Interviewer: Which surface of the target, a CheW-like domain-containing protein from Shouchella, does this minibinder cover?

The target sequence is MVEHTKQFTVFAVGEEWYGIDILHLSSIELLDGIRIVPNADPAIMGVVNIRGSLLPVVDLCYLLYQKKIEATETCRLLVCAETLGSFVLAVSEASDICEIDLASIEELSDAPYKKGISHVEGKLVTILDGTQLAKEIEHQVQKQ

The 69-residue starting binder is MSLRERIEKALREGRVVRRLFPFRAVRRAEVYEEGDTVVLRIYLNSGKVIVLRFRGDSLEVSLEDESDQ

A model of the two together, with the target as the first chain:
Amino acid sequence: MVEHTKQFTVFAVGEEWYGIDILHLSSIELLDGIRIVPNADPAIMGVVNIRGSLLPVVDLCYLLYQKKIEATETCRLLVCAETLGSFVLAVSEASDICEIDLASIEELSDAPYKKGISHVEGKLVTILDGTQLAKEIEHQVQKQ
Amino acid sequence: MSLRERIEKALREGRVVRRLFPFRAVRRAEVYEEGDTVVLRIYLNSGKVIVLRFRGDSLEVSLEDESDQ
């Protein structure tokens, strides 16, 4: 019985691979339809209307690296599940769903929203805690 | 739940505005309907008003000065 694996969506931010629990996402969309919100935090690309819901779009590249994401055809919007709150992550590329052994995650202590690193299907993947990431986004906006 | 009701709920719960602006920058926010368009206004302490207009799948964002209201 495998009781320590979970499914993660793997995605790129810049040249680095990340993973987030698939239960923390409700959909993956094309990077399109974003409207700039004047005076919003630099980490916020704008807002998008997805199926009648207004959702803030977080530039995850900016949050992680203080460098705006480069919009390309591979960019995607990761729409977060309602349980994480109402927001969207802009990422450089979305890849496959992978099963990750939780015991294989080598813990990191540099940020509360990073669970650690795992080696998955030939990629070095930083595993994100979606709940802590949501808190970090709010903290970033409110600190300003 | 209607679009207006979803936006009103999100405003009461702080989910939308909280992730756009610091609380100290926002004086108030309101939502209302103009025909088939739902309008969200966010009044900033600077005197600027961020106006979001929703109709179906469309979304428009504009900036106004409160003194021009």

Designer: It covers a hydrophobic strand surface around the target's Val47, Leu54 and Pro56, the loop from Arg35 to Asp41, the stretch from Leu84 to Phe87, and the chain's end around Glu138 and Gln142. All the structures and outcomes here are computed predictions, with no experimental check.

Interviewer: What happens with serine in place of the binder's Val16 and tryptophan in place of Phe21?

Designer: Predicted affinity falls sharply, so the start remains the parent sequence, the best so far and the basis for each mutant. Val16 rests on the target's Leu54, and Phe21 on its Val37, Asn39 and Ala40. The mutant cannot be placed reliably. Lost hydrophobic contact or excess bulk could be responsible.

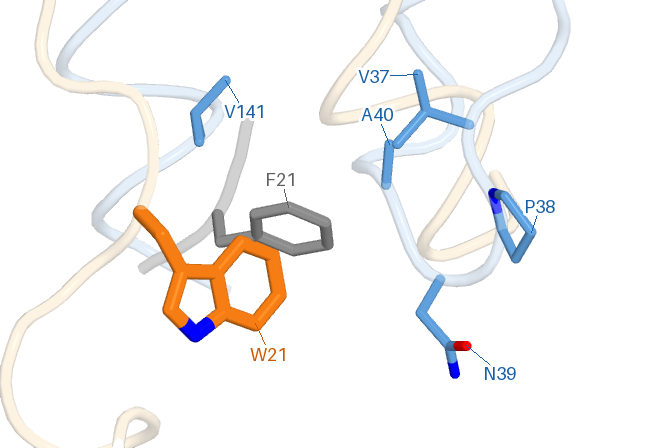
Tryptophan (orange) in place of Phe21 (gray), overlaid on the parent pose, with target residues including Val37, Asn39 and Ala40 in blue. Dashes in these pictures mark polar contacts in a single prediction; the text goes by what most predictions agree on, which may be fewer bonds.

Interviewer: And serine in place of Arg19, with tryptophan in place of Val61?

Designer: That is a far poorer predicted binder. Arg19 lies against the target's Pro56 and Phe87 and hydrogen-bonds to its Leu84 backbone, while Val61 touches its Arg35. One mutation shortens a well-connected side chain and the other adds bulk, but there is no dependable pose, and their effects cannot be separated.

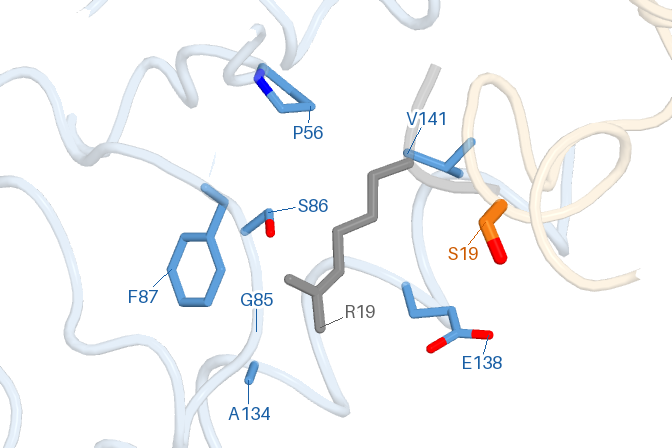
Serine in place of Arg19, overlaid on the parent pose near target Pro56 and Phe87.

Interviewer: What about lysine in place of Phe23?

Designer: Predicted affinity rises, and this becomes the parent sequence. Either residue bonds to target Gln142 through its backbone, and the binder's Arg19 gains contact with target Gly85. The ring has no steady packing partner on the target, so a polar side chain may suit this loop better.

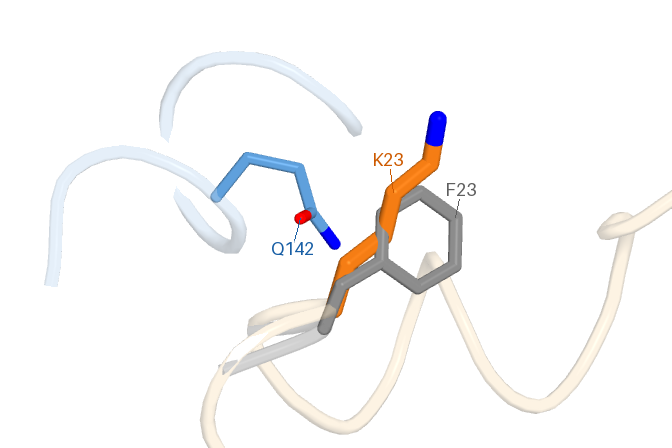
Lysine in place of Phe23, beside target Gln142.

Interviewer: Glutamine in place of Ala10?

Designer: It is predicted to be beneficial and is kept. Alanine, in the first helix, makes no lasting contact. Glutamine reaches target Leu54, lying against it and hydrogen-bonding to its backbone, and also bonds to target Ser86. Its length and amide tip probably let it bridge the gap.

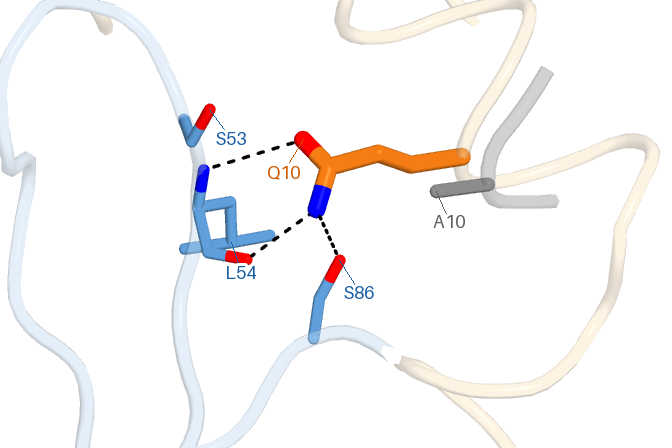
Glutamine in place of Ala10, with target Ser53, Leu54 and Ser86.

Interviewer: How about valine in place of that Gln10, with tryptophan in place of Arg18?

Designer: Predicted affinity falls a long way. Valine loses all of glutamine's contacts. Tryptophan keeps the backbone bond to target Gln142 but gives up the packing and salt bridge with target Glu138. Valine's short reach is a plausible cause, though the bulky ring may contribute.

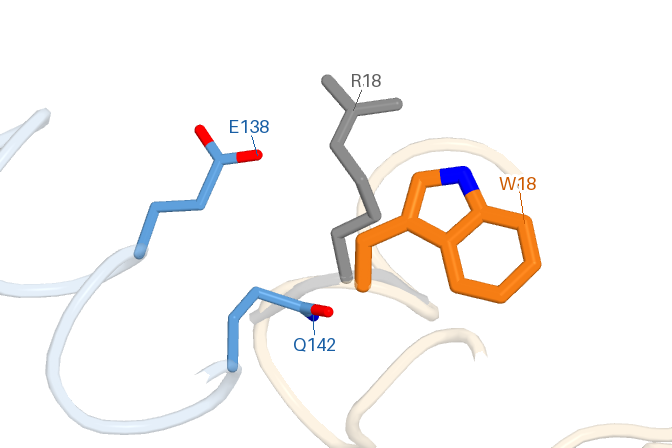
Tryptophan in place of Arg18, with target Glu138 and Gln142.

Interviewer: What does tyrosine in place of Arg19 do?

Designer: It is predicted to be neutral, so arginine stays. Tyrosine still covers the target's Pro56 and Phe87 and adds its Ser86, Ile137 and Glu138. However, the bond to target Leu84 disappears, as do others, including the one from binder Gln10 to target Ser86. Broader packing may offset those losses.

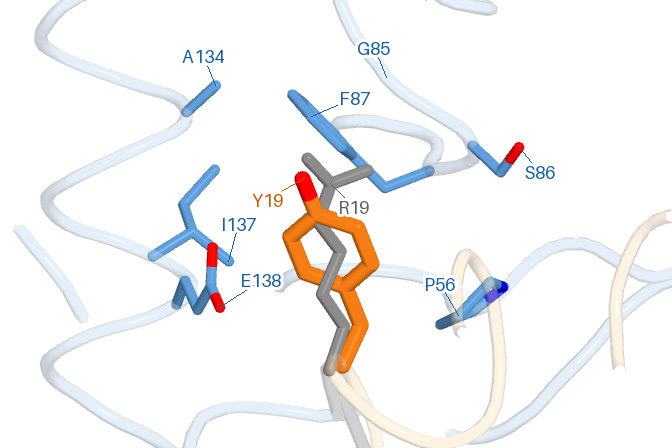
Tyrosine in place of Arg19, among target Pro56, Phe87, Ile137 and Glu138.

Interviewer: And phenylalanine in place of Arg19?

Designer: Predicted affinity is again about level, and the parent sequence stands. The ring packs much as tyrosine does, and the bonds to target Leu84 and Ser86 are again lost. This site seems to accept either an aromatic ring or arginine's long hydrocarbon stem.

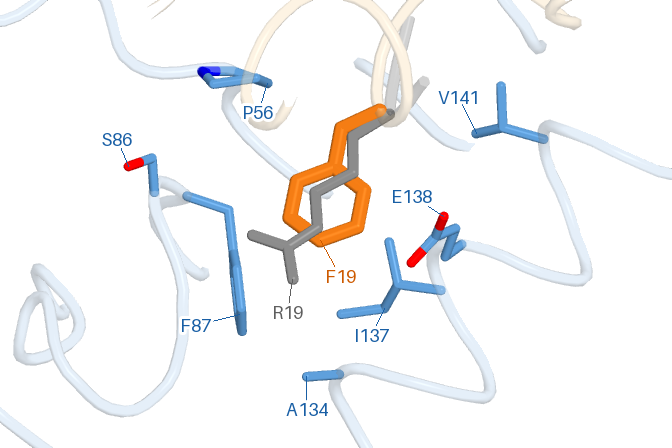
Phenylalanine in place of Arg19, among target Pro56, Phe87, Ile137 and Glu138.

Interviewer: What of phenylalanine in place of Pro22, with tyrosine in place of Leu63?

Designer: Together they are predicted to be strongly deleterious. Pro22 sits against target Gln144 and Leu63 against target Pro38, whereas the mutant finds no trustworthy position. Losing proline's rigidity may disturb the binder's loop, but this pair cannot establish that.

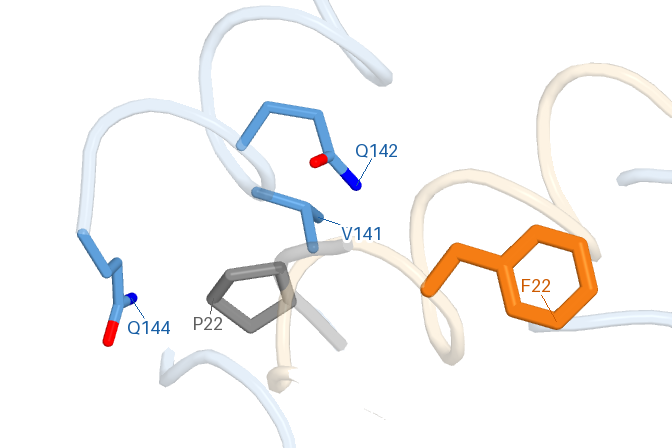
Phenylalanine in place of Pro22, overlaid on the parent pose near target Gln142 and Gln144.

Interviewer: Glutamate in place of Leu63?

Designer: Predicted affinity holds steady, and leucine is retained. Glutamate preserves the contact with target Pro38 and adds a hydrogen bond to target Asn39. This strand position apparently does not require a hydrophobic residue.

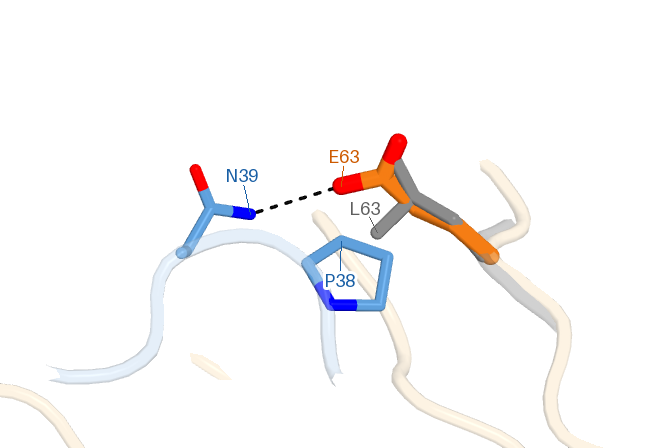
Glutamate in place of Leu63, with target Pro38 and Asn39.

Interviewer: How does lysine in place of Arg6 fare, with tryptophan in place of Val61?

Designer: The mutant is a much poorer predicted binder. In the parent, Arg6 touches target Gly52 and bonds to its backbone, and Val61 meets target Arg35. Afterwards the placement is uncertain. Both mutants carrying Trp61 behave this way, which suggests crowding there, although neither isolates it.

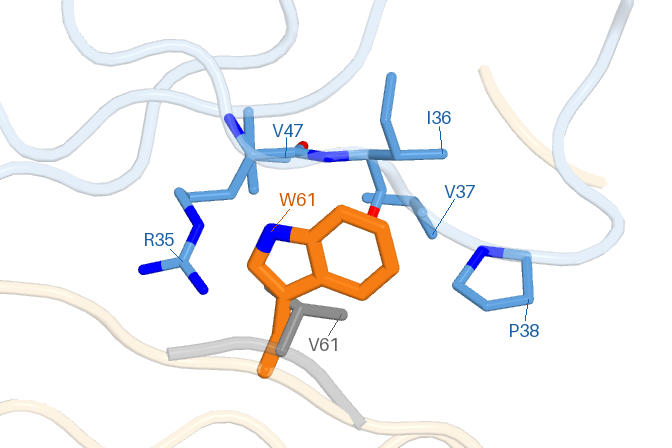
Tryptophan in place of Val61, overlaid on the parent pose near target Arg35 and Pro38.

Interviewer: And aspartate in place of both Arg18 and Ser58?

Designer: Predicted affinity rises, and both enter the parent sequence. Their backbone bonds, to target Gln142 and Asn49 respectively, persist. Yet Asp18 trades a salt bridge with target Glu138 for a nearby like charge, which is normally unfavorable. Binder Gly14 gains a backbone bond with target Ser86, while binder Leu20 loses one with target Asp41. These contacts do not clearly explain the gain, and neither mutation can take the credit alone.

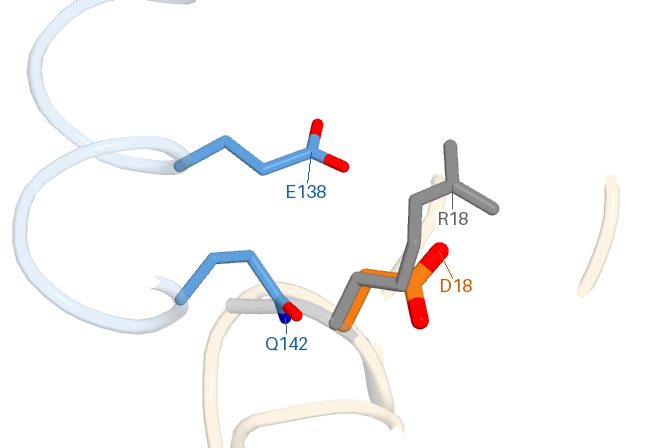
Aspartate in place of Arg18, with target Glu138 and Gln142.

Interviewer: What about valine in place of the binder's Phe54?

Designer: That is predicted to be neutral and is not carried forward. The ring leans on the target's Leu54, while valine only grazes that residue and target Asn49. The ring's packing therefore seems dispensable.

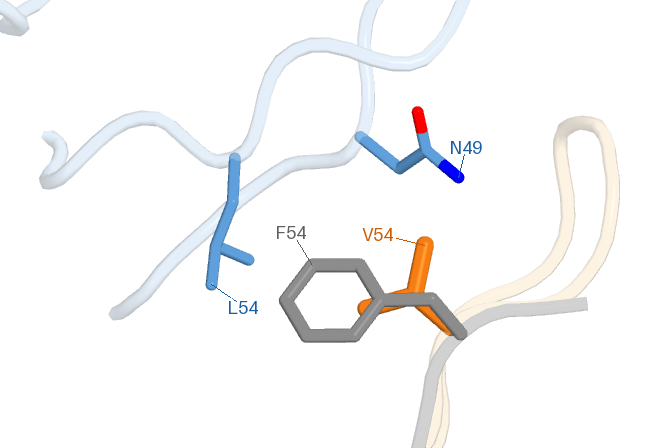
Valine in place of Phe54, near target Asn49 and Leu54.

Interviewer: Threonine in place of Gly14?

Designer: Predicted affinity falls. Threonine touches target Ser86 but loses glycine's backbone bond to it. The binder's Val16 also parts from target Pro56, and its Arg19 loses the bond to target Leu84. Glycine may permit a backbone shape at the helix end that a branched residue resists.

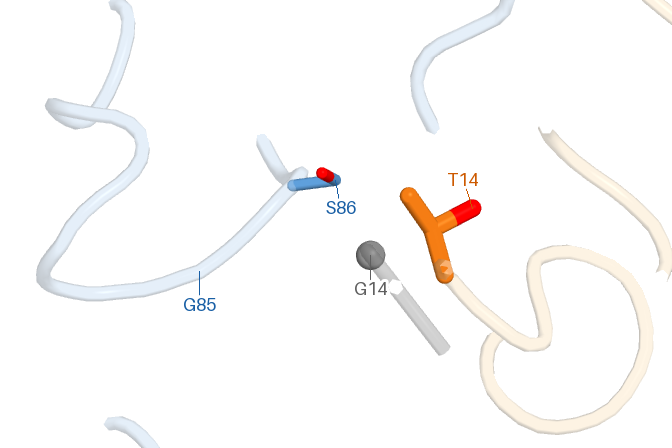
Threonine in place of Gly14, with target Gly85 and Ser86.

Interviewer: What follows from tyrosine in place of Pro22?

Designer: It is predicted to be highly deleterious. Both residues contact the target's Gln142 and Gln144, but elsewhere binder Gly14 loses its bond to target Ser86, and binder Arg15 its salt bridge with target Glu138. Proline probably holds this region in shape, which also fits the earlier mutant with phenylalanine here.

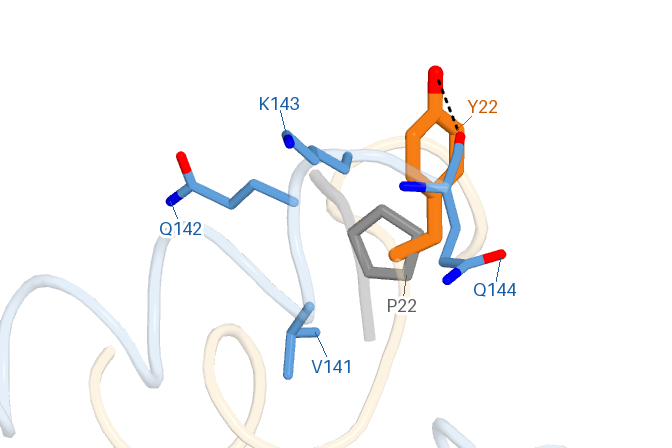
Tyrosine in place of Pro22, with target Gln142 and Gln144.

Interviewer: And glutamine in place of Arg6?

Designer: Predicted affinity is essentially unchanged, so arginine remains. In this parent it only brushes target Gly52, and glutamine makes no steady contact, so there seems little to lose.

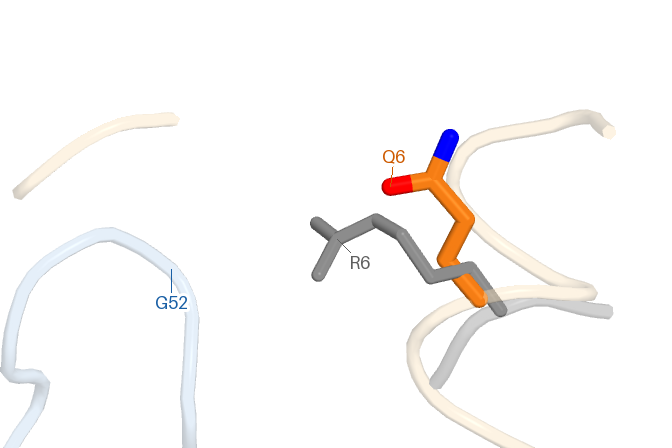
Glutamine in place of Arg6, near target Gly52.

Interviewer: How about valine in place of Arg15, with leucine in place of Asp58?

Designer: Predicted affinity falls steeply. Valine touches target Ser86 but cannot keep the salt bridge to target Glu138. Leucine loses the backbone bond to target Asn49, and the bond from binder Gly14 to target Ser86 goes too. Either position, or both, may prefer a polar residue.

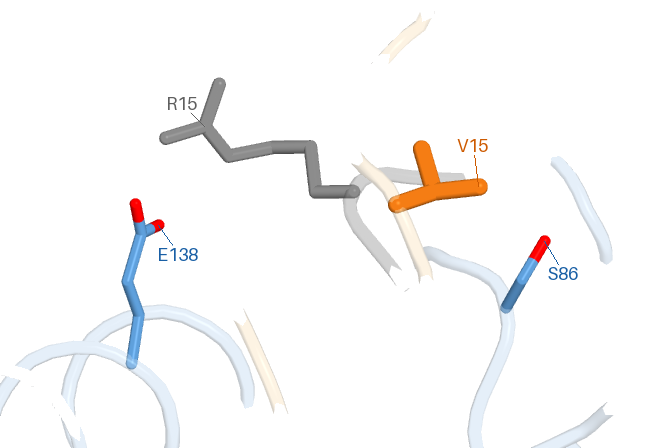
Valine in place of Arg15, with target Ser86 and Glu138.

Interviewer: Isoleucine in place of Leu52?

Designer: This is a better predicted binder, and it is kept. Leucine touches the target's Val47 and Leu54, isoleucine only the latter. Nearby, binder Phe54 gains contact with target Asn49, and binder Asp58 forms a salt bridge with target Arg35, which loses its packing against binder Leu59. Isoleucine's branching suits strands and may subtly reposition the sheet.

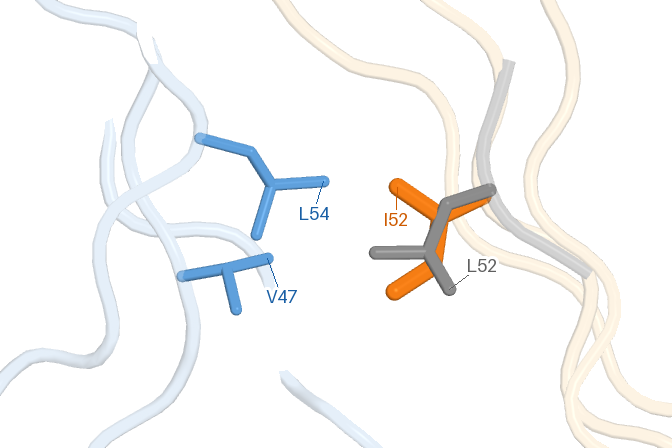
Isoleucine in place of Leu52, with target Val47 and Leu54.

Interviewer: Which design is best overall?

Designer: The one carrying Gln10, Asp18, Lys23, Ile52 and Asp58, a far better predicted binder than the start, with a confidently modelled interface.

Its sequence is MSLRERIEKQLREGRVVDRLFPKRAVRRAEVYEEGDTVVLRIYLNSGKVIVIRFRGDDLEVSLEDESDQ

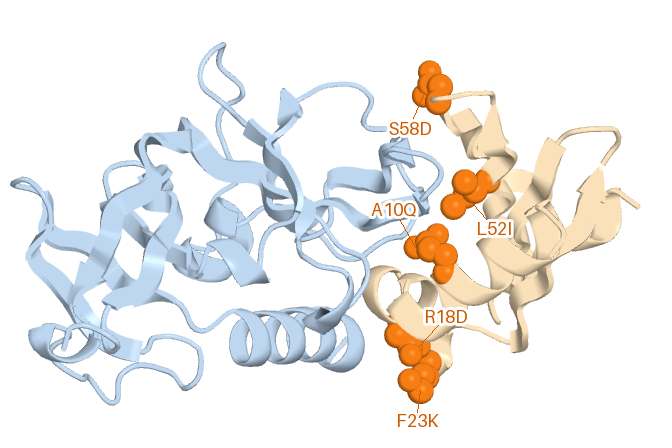
The final complex, with the target pale blue, the binder pale orange and side chains that differ from the start as orange spheres.

Interviewer: So what does this target want from a binder?

Designer: The predictions favor hydrophobic cover over the target's Val47, Leu54 and Pro56, supplied by the binder's Val16, Leu20, Ile52 and Leu59, with binder Phe21 against the target loop around Val37. Around that center, they favor a binder with glutamine at 10 for hydrogen bonds, arginine or an aromatic ring at 19, and lysine over phenylalanine at 23. The best design also pairs its Arg15 and Asp58 with the target's Glu138 and Arg35, though neither salt bridge is tested alone.

Binder positions 6, 54 and 63 each tolerate a single substitution. The predictions argue against replacing Gly14 or Pro22, which appear to set the backbone's shape. More tentatively, since the evidence comes from paired mutations, they disfavor tryptophan at 21 or 61, serine at 16 or 19, and hydrophobic residues at 15 and 58.